# A nanobody against an HPr domain from Spirochaetota

The surface this nanobody covers is built from two loops, the neighbouring helix ends and the edge of a sheet, with hydrophobic side chains set among charged ones. It belongs to an HPr domain-containing protein from Spirochaetota. All structures and binding effects described here are computed predictions, and none has been measured.

Target sequence: MVKGTARVTNTKGIHARPSAEIALFAKSVKSTIVLNYDGKTSNPINVLQTIVLEMFEGSEIEIVVTGEDEVEVLEKMKMLISKKYDFA

Starting nanobody: QVQLQESGGGLVQSGGSLRLSCAASRNDIKLGYMGWYRQAPGNQRELVASITLGGRINYVDSVKGRFTISRDIAENTVYLQMNSLNPEDTAVYYCKGILWGGFDADEYWGKGTQVTVSS

Backbone model:
């Protein structure tokens, strides 16, 4: 089990389109992923759970990954949460 | 289209208070996020405080305990109560709104309101 944090930098937050991209990645890995924010949790395979988390700009997200590929998955999840998805 | 309009800025002495308001041009479209940002001359625009439809509130550390964000969901309006103001709070304050309506999201900004805190 590994843990890390990432800050949301996307100016529009982790809305449906970023959540779908994250879900596709989450479905492709062997590890179990849990996102924690302000006392709420999400399995990022579930787009609706992720949207309900309300990850807007500036949110600090805890990422917990458990599995054989957990280190690589954690690093990729940190990047996906902090990615800029929307440009002017 | 949603338009945002700030009001309540002005000149105030150090230690004083101001209350900013930001009204959306429509109240039939509820914004999932509304936030206050500020920009002092020579600096980047920075988040000050934000509130979501779900009731999540965030503050930047420098305003915690002094500023209070609140929201009237029915009127699609956000407020920023600013107490114990100091000259470092001098900036143009902008209202931002985000709509998560579909696959993509929309971002709205107001024109800004000047807040000036004198010694």
């Amino acid at each position: 089990m590994v843990k890390g944090t990432a800050r949301v930098t996307n100016t529009k937050g982790i809305h449906a389109r970023p959540s779908a991209e994250i879900a596709l990645f989450a479905k492709s890995v062997k590890s179990t992923i849990v996102l924690n924010y302000d006392g709420k949790t999400s399995n990022p395979i579930n787009v609706l759970q992720t949207i309900v988390l309300e990850m807007f700009e500036g949110s600090e997200i805890e990422i917990v990954v458990t599995g054989e590929d957990e280190v690589e998955v954690l690093e990729k999840m940190k990047m996906l949460i902090s990615k800029k998805y929307d440009f002017a | 289209q949603v338009q945002l309009q700030e009001s309540g800025g002005g000149l105030v002495q150090s230690g004083g208070s101001l209350r900013l308001s930001c009204a959306a041009s429509r109240n039939d479209i509820k914004l999932g996020y509304m936030g206050w940002y500020r920009q002092a001359p020579g600096n980047q625009r920075e988040l000050v405080a934000s509130i979501t439809l779900g009731g999540r509130i965030n503050y930047v550390d420098s305003v915690k305990g002094r500023f209070t964000i609140s929201r009237d969901i029915a009127e699609n309006t956000v407020y920023l109560q600013m107490n114990s103001l100091n000259p470092e709070d001098t900036a143009v304050y902008y209202c931002k709104g985000i709509l998560w309506g579909g696959f993509d999201a929309d971002e709205y900004w107001g024109k800004g309101t000047q807040v000036t805190v004198s010694s």

Numbering runs sequentially along each chain rather than following an antibody scheme. The binder's CDR3 follows the target from Thr11 to Arg17, while CDR1 and CDR2 lie near target Glu54 and Phe56. Each mutant is compared with the parent sequence, meaning the best design so far.

## Around target Glu54 and Phe56

The first mutation, p.Leu53Phe, replaces a CDR2 leucine that only grazes target Glu54. Once it is introduced, the predicted interaction weakens. The phenylalanine is just as peripheral, and binder Arg56 loses its packing against target Lys40, so the ring may disturb the loop while gaining nothing.

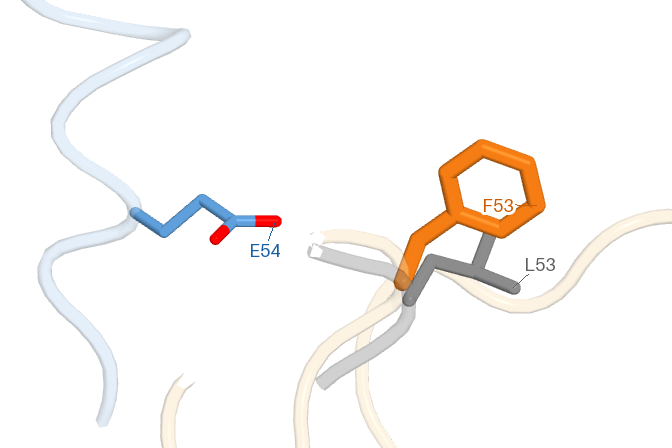
The p.Leu53Phe site beside target Glu54, with the old side chain gray, the new one orange and target residues blue. Throughout, dashed lines are the polar contacts of just the one model drawn; a bond that most other predictions lack is treated as absent in the text.

In CDR3, p.Ile98Glu changes a residue that rests against target Lys12 and Phe56. Grafting it onto the parent sequence loosens the modelled grip. The glutamate forms a salt bridge with Lys12 but leaves Phe56, and as the pose shifts, binder Tyr33 and Thr52 lose that ring too. New charge pairs apparently cannot replace the hydrophobic cover.

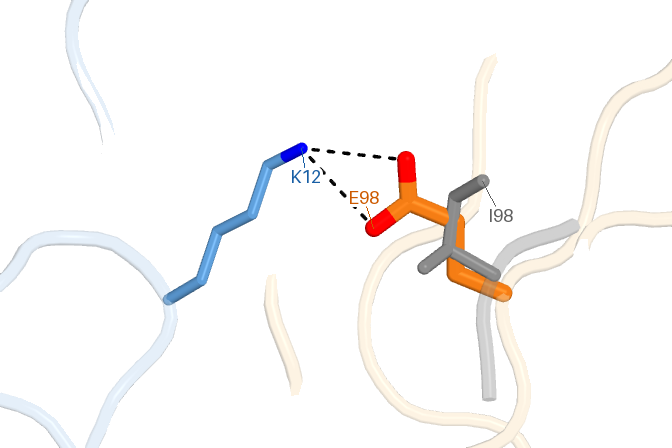
The p.Ile98Glu site with target Lys12, the old binder superposed on the new pose.

The next mutant combines p.Tyr33Glu and p.Arg56Ile. Binder Tyr33 leans on target Phe56, while Arg56 lies against target Tyr37 and Lys40, forms salt bridges with Asp38 and Glu54, and hydrogen-bonds to the backbone of Asp38 and Leu53. Together the mutations greatly weaken predicted binding. No reliable pose emerges, and either lost side chain could be responsible.

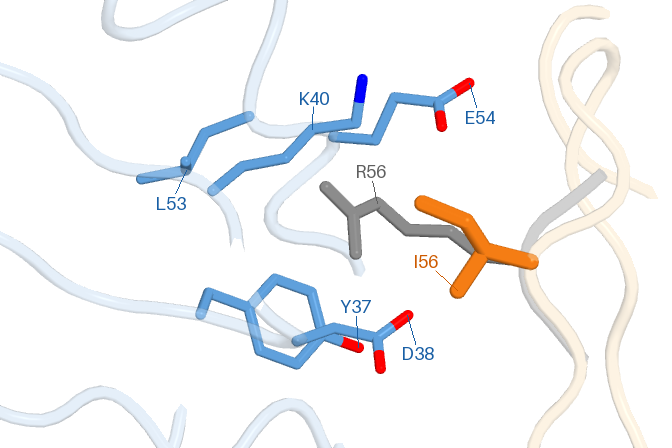
The p.Arg56Ile site with target Tyr37, Asp38, Lys40, Leu53 and Glu54, the mutant superposed on the earlier pose.

## The loop from target Lys12 to His15

The mutation p.Ala105Gln affects a CDR3 alanine that nestles against target Lys12 and His15 and hydrogen-bonds to Lys12 through its backbone. With glutamine in place, the computed interaction weakens sharply. The binder has no dependable placement, probably because this close approach leaves little room beyond a methyl group.

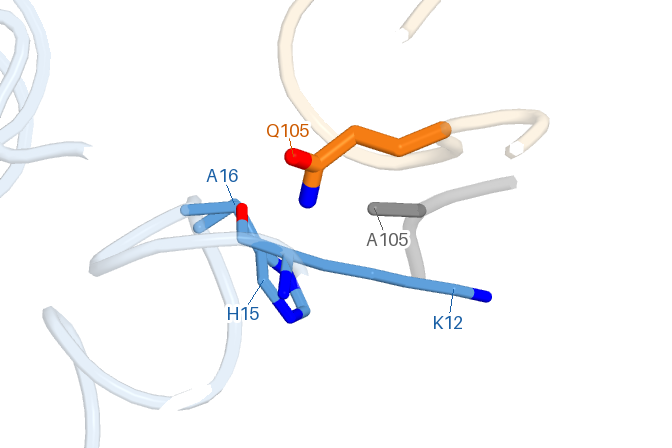
The p.Ala105Gln site with target Lys12, His15 and Ala16.

Another mutant pairs p.Gly54Asn with p.Trp100Phe. The backbone of binder Gly54 hydrogen-bonds to target Glu54. Binder Trp100 contacts target Gly13, Ile14, His15, Ile51, Glu54 and Phe56, and hydrogen-bonds to the Lys12 backbone. Adding both mutations loosens the predicted grip drastically, leaving the pose uncertain. Phenylalanine lacks the indole NH and asparagine could strain the CDR2 turn, but these effects cannot be separated.

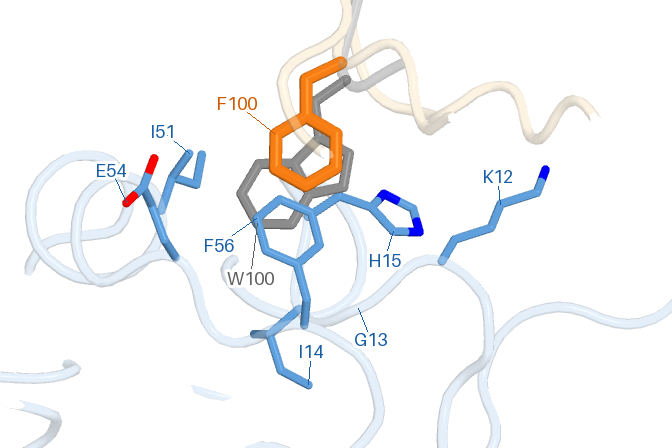
The p.Trp100Phe site among target Lys12, Gly13, Ile14, His15, Ile51, Glu54 and Phe56.

## The CDR1 and CDR2 face

With p.Tyr33Ile, the CDR1 ring that meets target Phe56 becomes a branched aliphatic group. This mutation weakens modelled binding. Isoleucine still reaches Phe56, though binder Arg56 slips away from target Lys40. A broad aromatic face may simply suit the phenylalanine better.

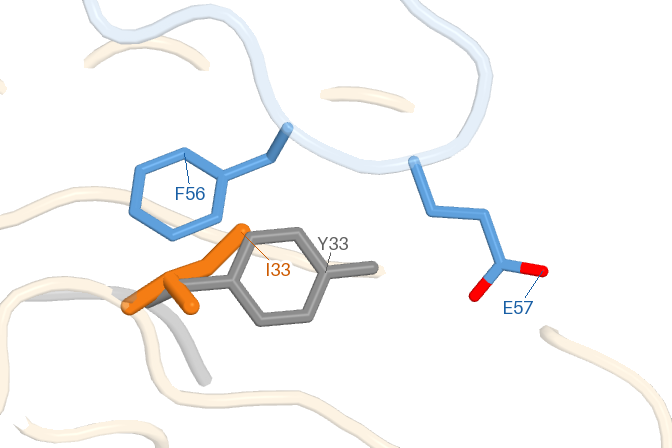
The p.Tyr33Ile site with target Phe56 and Glu57.

The combination of p.Arg56Leu and p.Trp100Asp alters both the arginine beside target Asp38 and Glu54 and the tryptophan against target Ile14 and Ile51. Once both are introduced, the predicted interaction is far weaker, with no trustworthy pose. Losing salt bridges and placing a carboxylate against hydrophobic surface are both plausible causes.

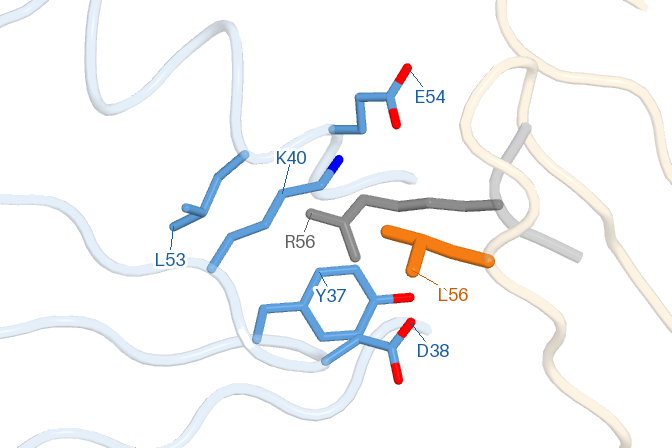
The p.Arg56Leu site with target Tyr37, Asp38, Lys40, Leu53 and Glu54.

On its own, p.Arg56Glu reverses the charge facing target Asp38 and Glu54. Putting it into the parent sequence severely loosens the computed grip. The binder adopts a different pose, in which the glutamate merely brushes target Val2 and Val71. Despite nearby target Lys40, the original site seems to favor a long, positive hydrogen-bond donor, which also fits the isoleucine and leucine mutants.

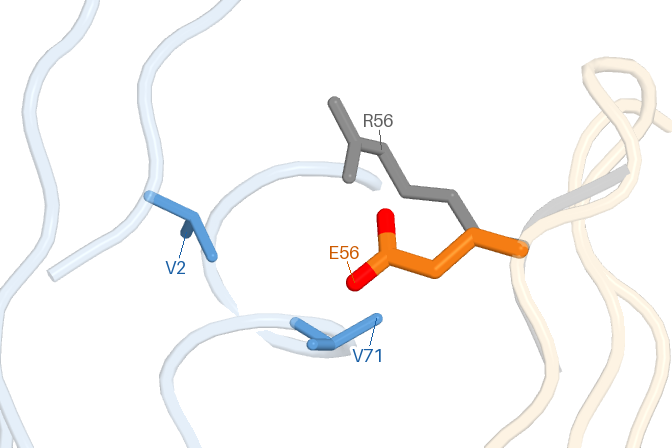
The p.Arg56Glu site with target Val2 and Val71, the old binder superposed on the new pose.

## CDR3 and the flank of target Phe56

Next, p.Ile98Val comes with p.Phe103Leu. Binder Ile98 touches target Lys12 and Phe56, while Phe103 lies against target Arg17 and uses its backbone to hydrogen-bond with His15 and Arg17. The pair strengthens predicted binding, and this mutant becomes the parent sequence. Valine retains the isoleucine's contacts, leucine keeps only the His15 bond, and binder Tyr37 now packs against target Glu57. Smaller hydrophobic residues may let CDR3 settle better, but neither mutation can take the credit alone.

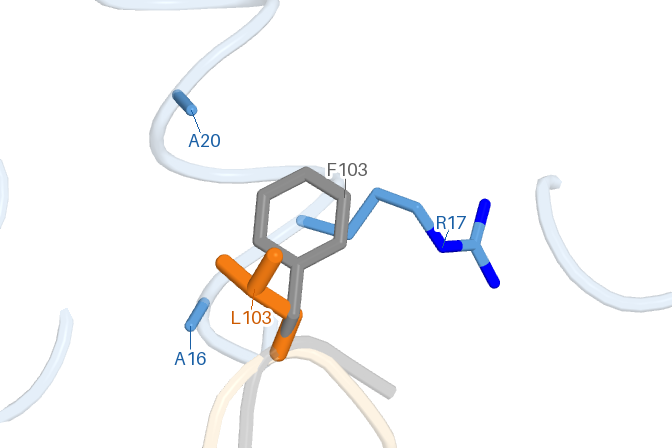
The p.Phe103Leu site with target Ala16, Arg17 and Ala20.

The mutation p.Ala105Asp returns to the alanine tucked against target Lys12 and His15. With aspartate there, the modelled interaction weakens greatly and no convincing pose is found. Although a lysine is close by, the acid fares as glutamine does, suggesting that size is the main constraint.

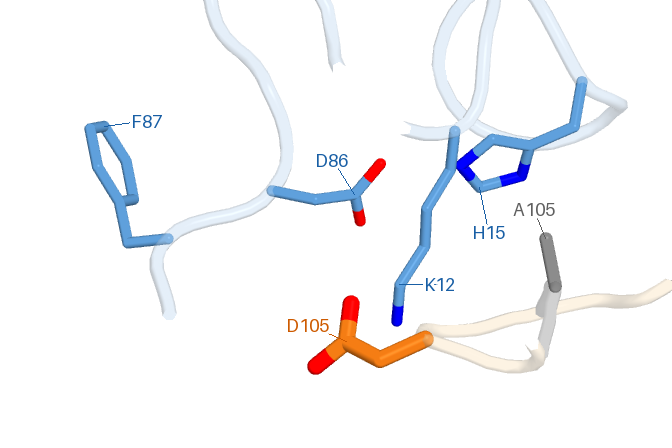
The p.Ala105Asp site with target Lys12, His15, Asp86 and Phe87, the mutant superposed on the earlier pose.

Now p.Tyr33Glu appears alone, replacing the ring next to target Phe56. Grafted onto the parent sequence, it loosens the predicted grip. Like isoleucine, glutamate still touches Phe56, so the aromatic ring itself seems to matter. The loss is milder than with p.Arg56Ile included, which implicates the arginine there, although the parent sequences differ.

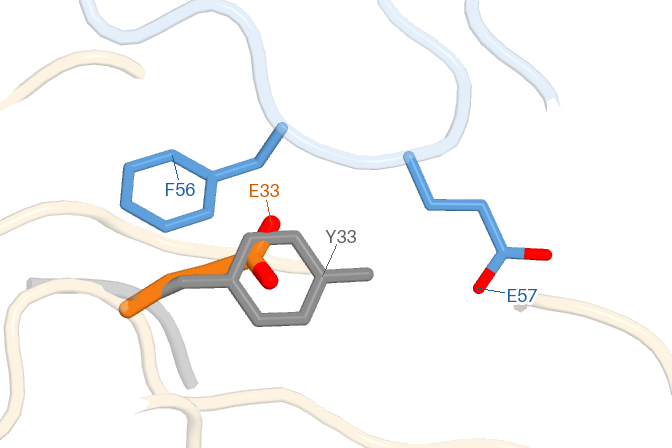
The p.Tyr33Glu site with target Phe56 and Glu57.

In CDR3, p.Gly101Arg changes a glycine with no persistent target contact. The mutation strengthens computed binding and is carried forward. The arginine makes no lasting contact either, and binder Arg56 loses its packing against target Asp38, so the contacts do not explain the gain.

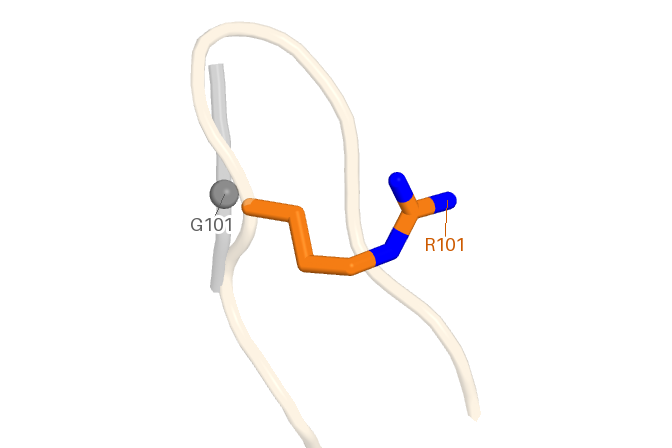
The p.Gly101Arg site, with no target residue near enough to draw.

## The rim and centre of the footprint

The mutation p.Asn58His replaces a CDR2 asparagine that hydrogen-bonds to target Tyr37 in the current parent sequence. Once it is introduced, the predicted interaction is essentially unaltered, and the mutation is not kept. Histidine only skims target Arg7 and Gly58, and binder Glu107 loses its hydrogen bond to target Thr11. These peripheral bonds appear to contribute little.

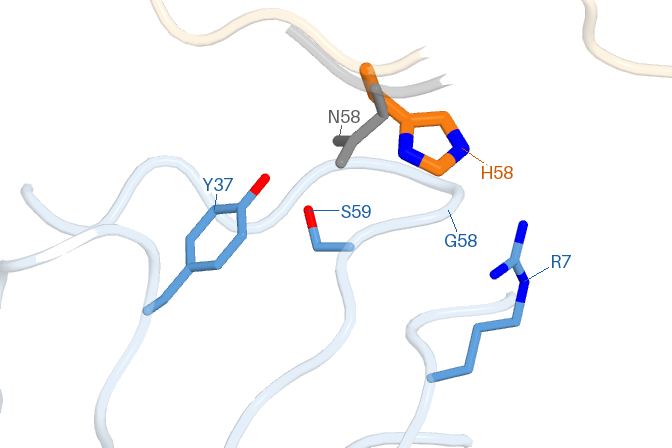
The p.Asn58His site with target Arg7, Tyr37, Gly58 and Ser59.

With p.Glu107Gln, a CDR3 residue that hydrogen-bonds to target Thr11 and rests on Lys12 loses its charge. The modelled grip stays about the same, so the parent sequence is retained. Glutamine preserves those contacts and bonds to the backbone of target Ala88, while binder Thr52 and Gly54 let go of target Glu54. Gains and losses may cancel.

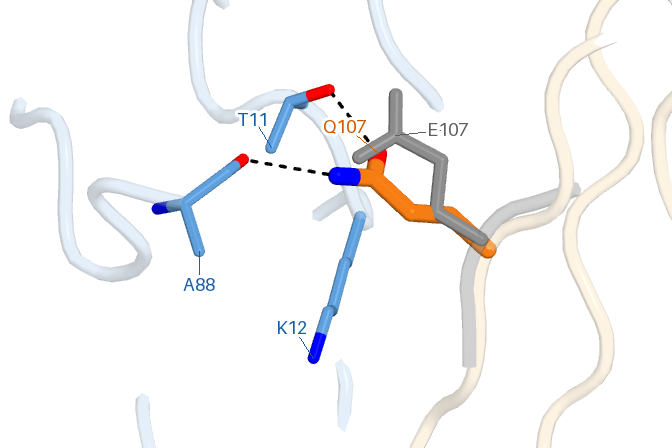
The p.Glu107Gln site with target Thr11, Lys12 and Ala88.

In CDR1, p.Gly32Arg replaces a glycine that makes only glancing contact with target Glu54 and Phe56. This mutation strengthens predicted binding and joins the parent sequence. The arginine lies against both residues and forms a salt bridge with Glu54, while binder Leu103 gains contact with target Ala16. Binder Arg56 gives up its own bridge to Glu54, and binder Tyr37 its hydrogen bond to target Glu57. The benefit probably comes from covering the ring and pairing with the acid at once.

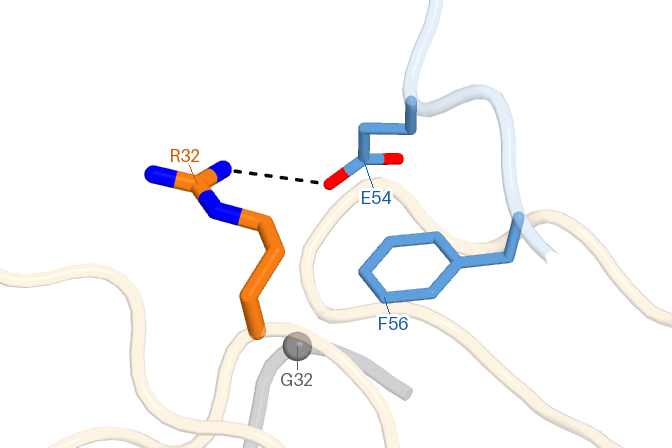
The p.Gly32Arg site with target Glu54 and Phe56.

The mutation p.Trp100Lys changes only the tryptophan that spans target Gly13 to His15, Ile51 and Phe56 and bonds to the Lys12 backbone. With lysine in place, the computed interaction weakens dramatically, and the binder cannot be placed reliably. A slender, charged chain presumably cannot fill this largely hydrophobic site. A need for the indole also fits the double mutants carrying phenylalanine or aspartate.

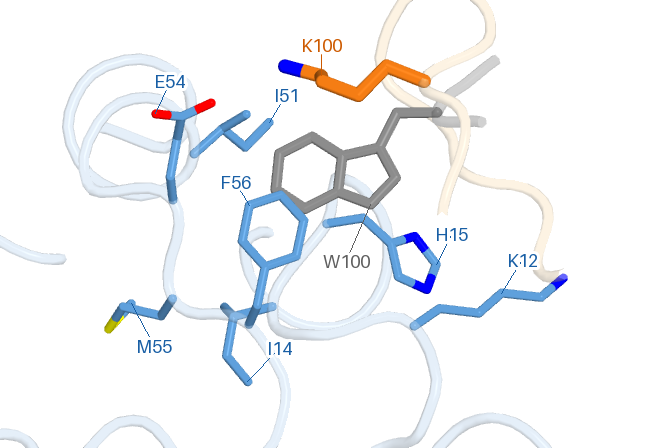
The p.Trp100Lys site among target Lys12, Ile14, His15, Ile51, Glu54, Met55 and Phe56.

## The whole interface

The best design carries p.Gly32Arg, p.Ile98Val, p.Gly101Arg and p.Phe103Leu. It is predicted to bind far better than the starting nanobody, with a confidently modelled interface.

Final nanobody: QVQLQESGGGLVQSGGSLRLSCAASRNDIKLRYMGWYRQAPGNQRELVASITLGGRINYVDSVKGRFTISRDIAENTVYLQMNSLNPEDTAVYYCKGVLWRGLDADEYWGKGTQVTVSS

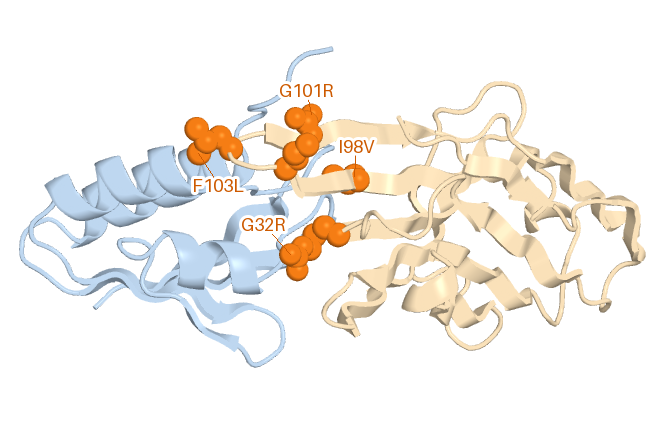
The final complex, with the target pale blue, the binder pale orange and the mutated side chains as orange spheres.

The predictions favor a binder that sets Trp100 against target Ile14, His15, Ile51 and Phe56, and surrounds that phenylalanine with an aromatic residue at binder position 33 and a compact hydrophobic one at 98. They favor arginines at binder positions 32 and 56, facing target Glu54 and Asp38, and alanine at 105, where CDR3 hugs the target loop. Leucine at binder position 103 is supported only together with Val98, and Arg101 helps for reasons that remain unclear. The salt bridges from binder Lys96 to target Glu57 and from binder Asp104 to target Arg17 are present in the final model but untested, while binder positions 58 and 107 tolerate the substitutions tried.

The changes to avoid, according to these models, are acids at binder positions 33, 56 and 98, a phenylalanine at 53, extra bulk at 105, and loss of the tryptophan at 100.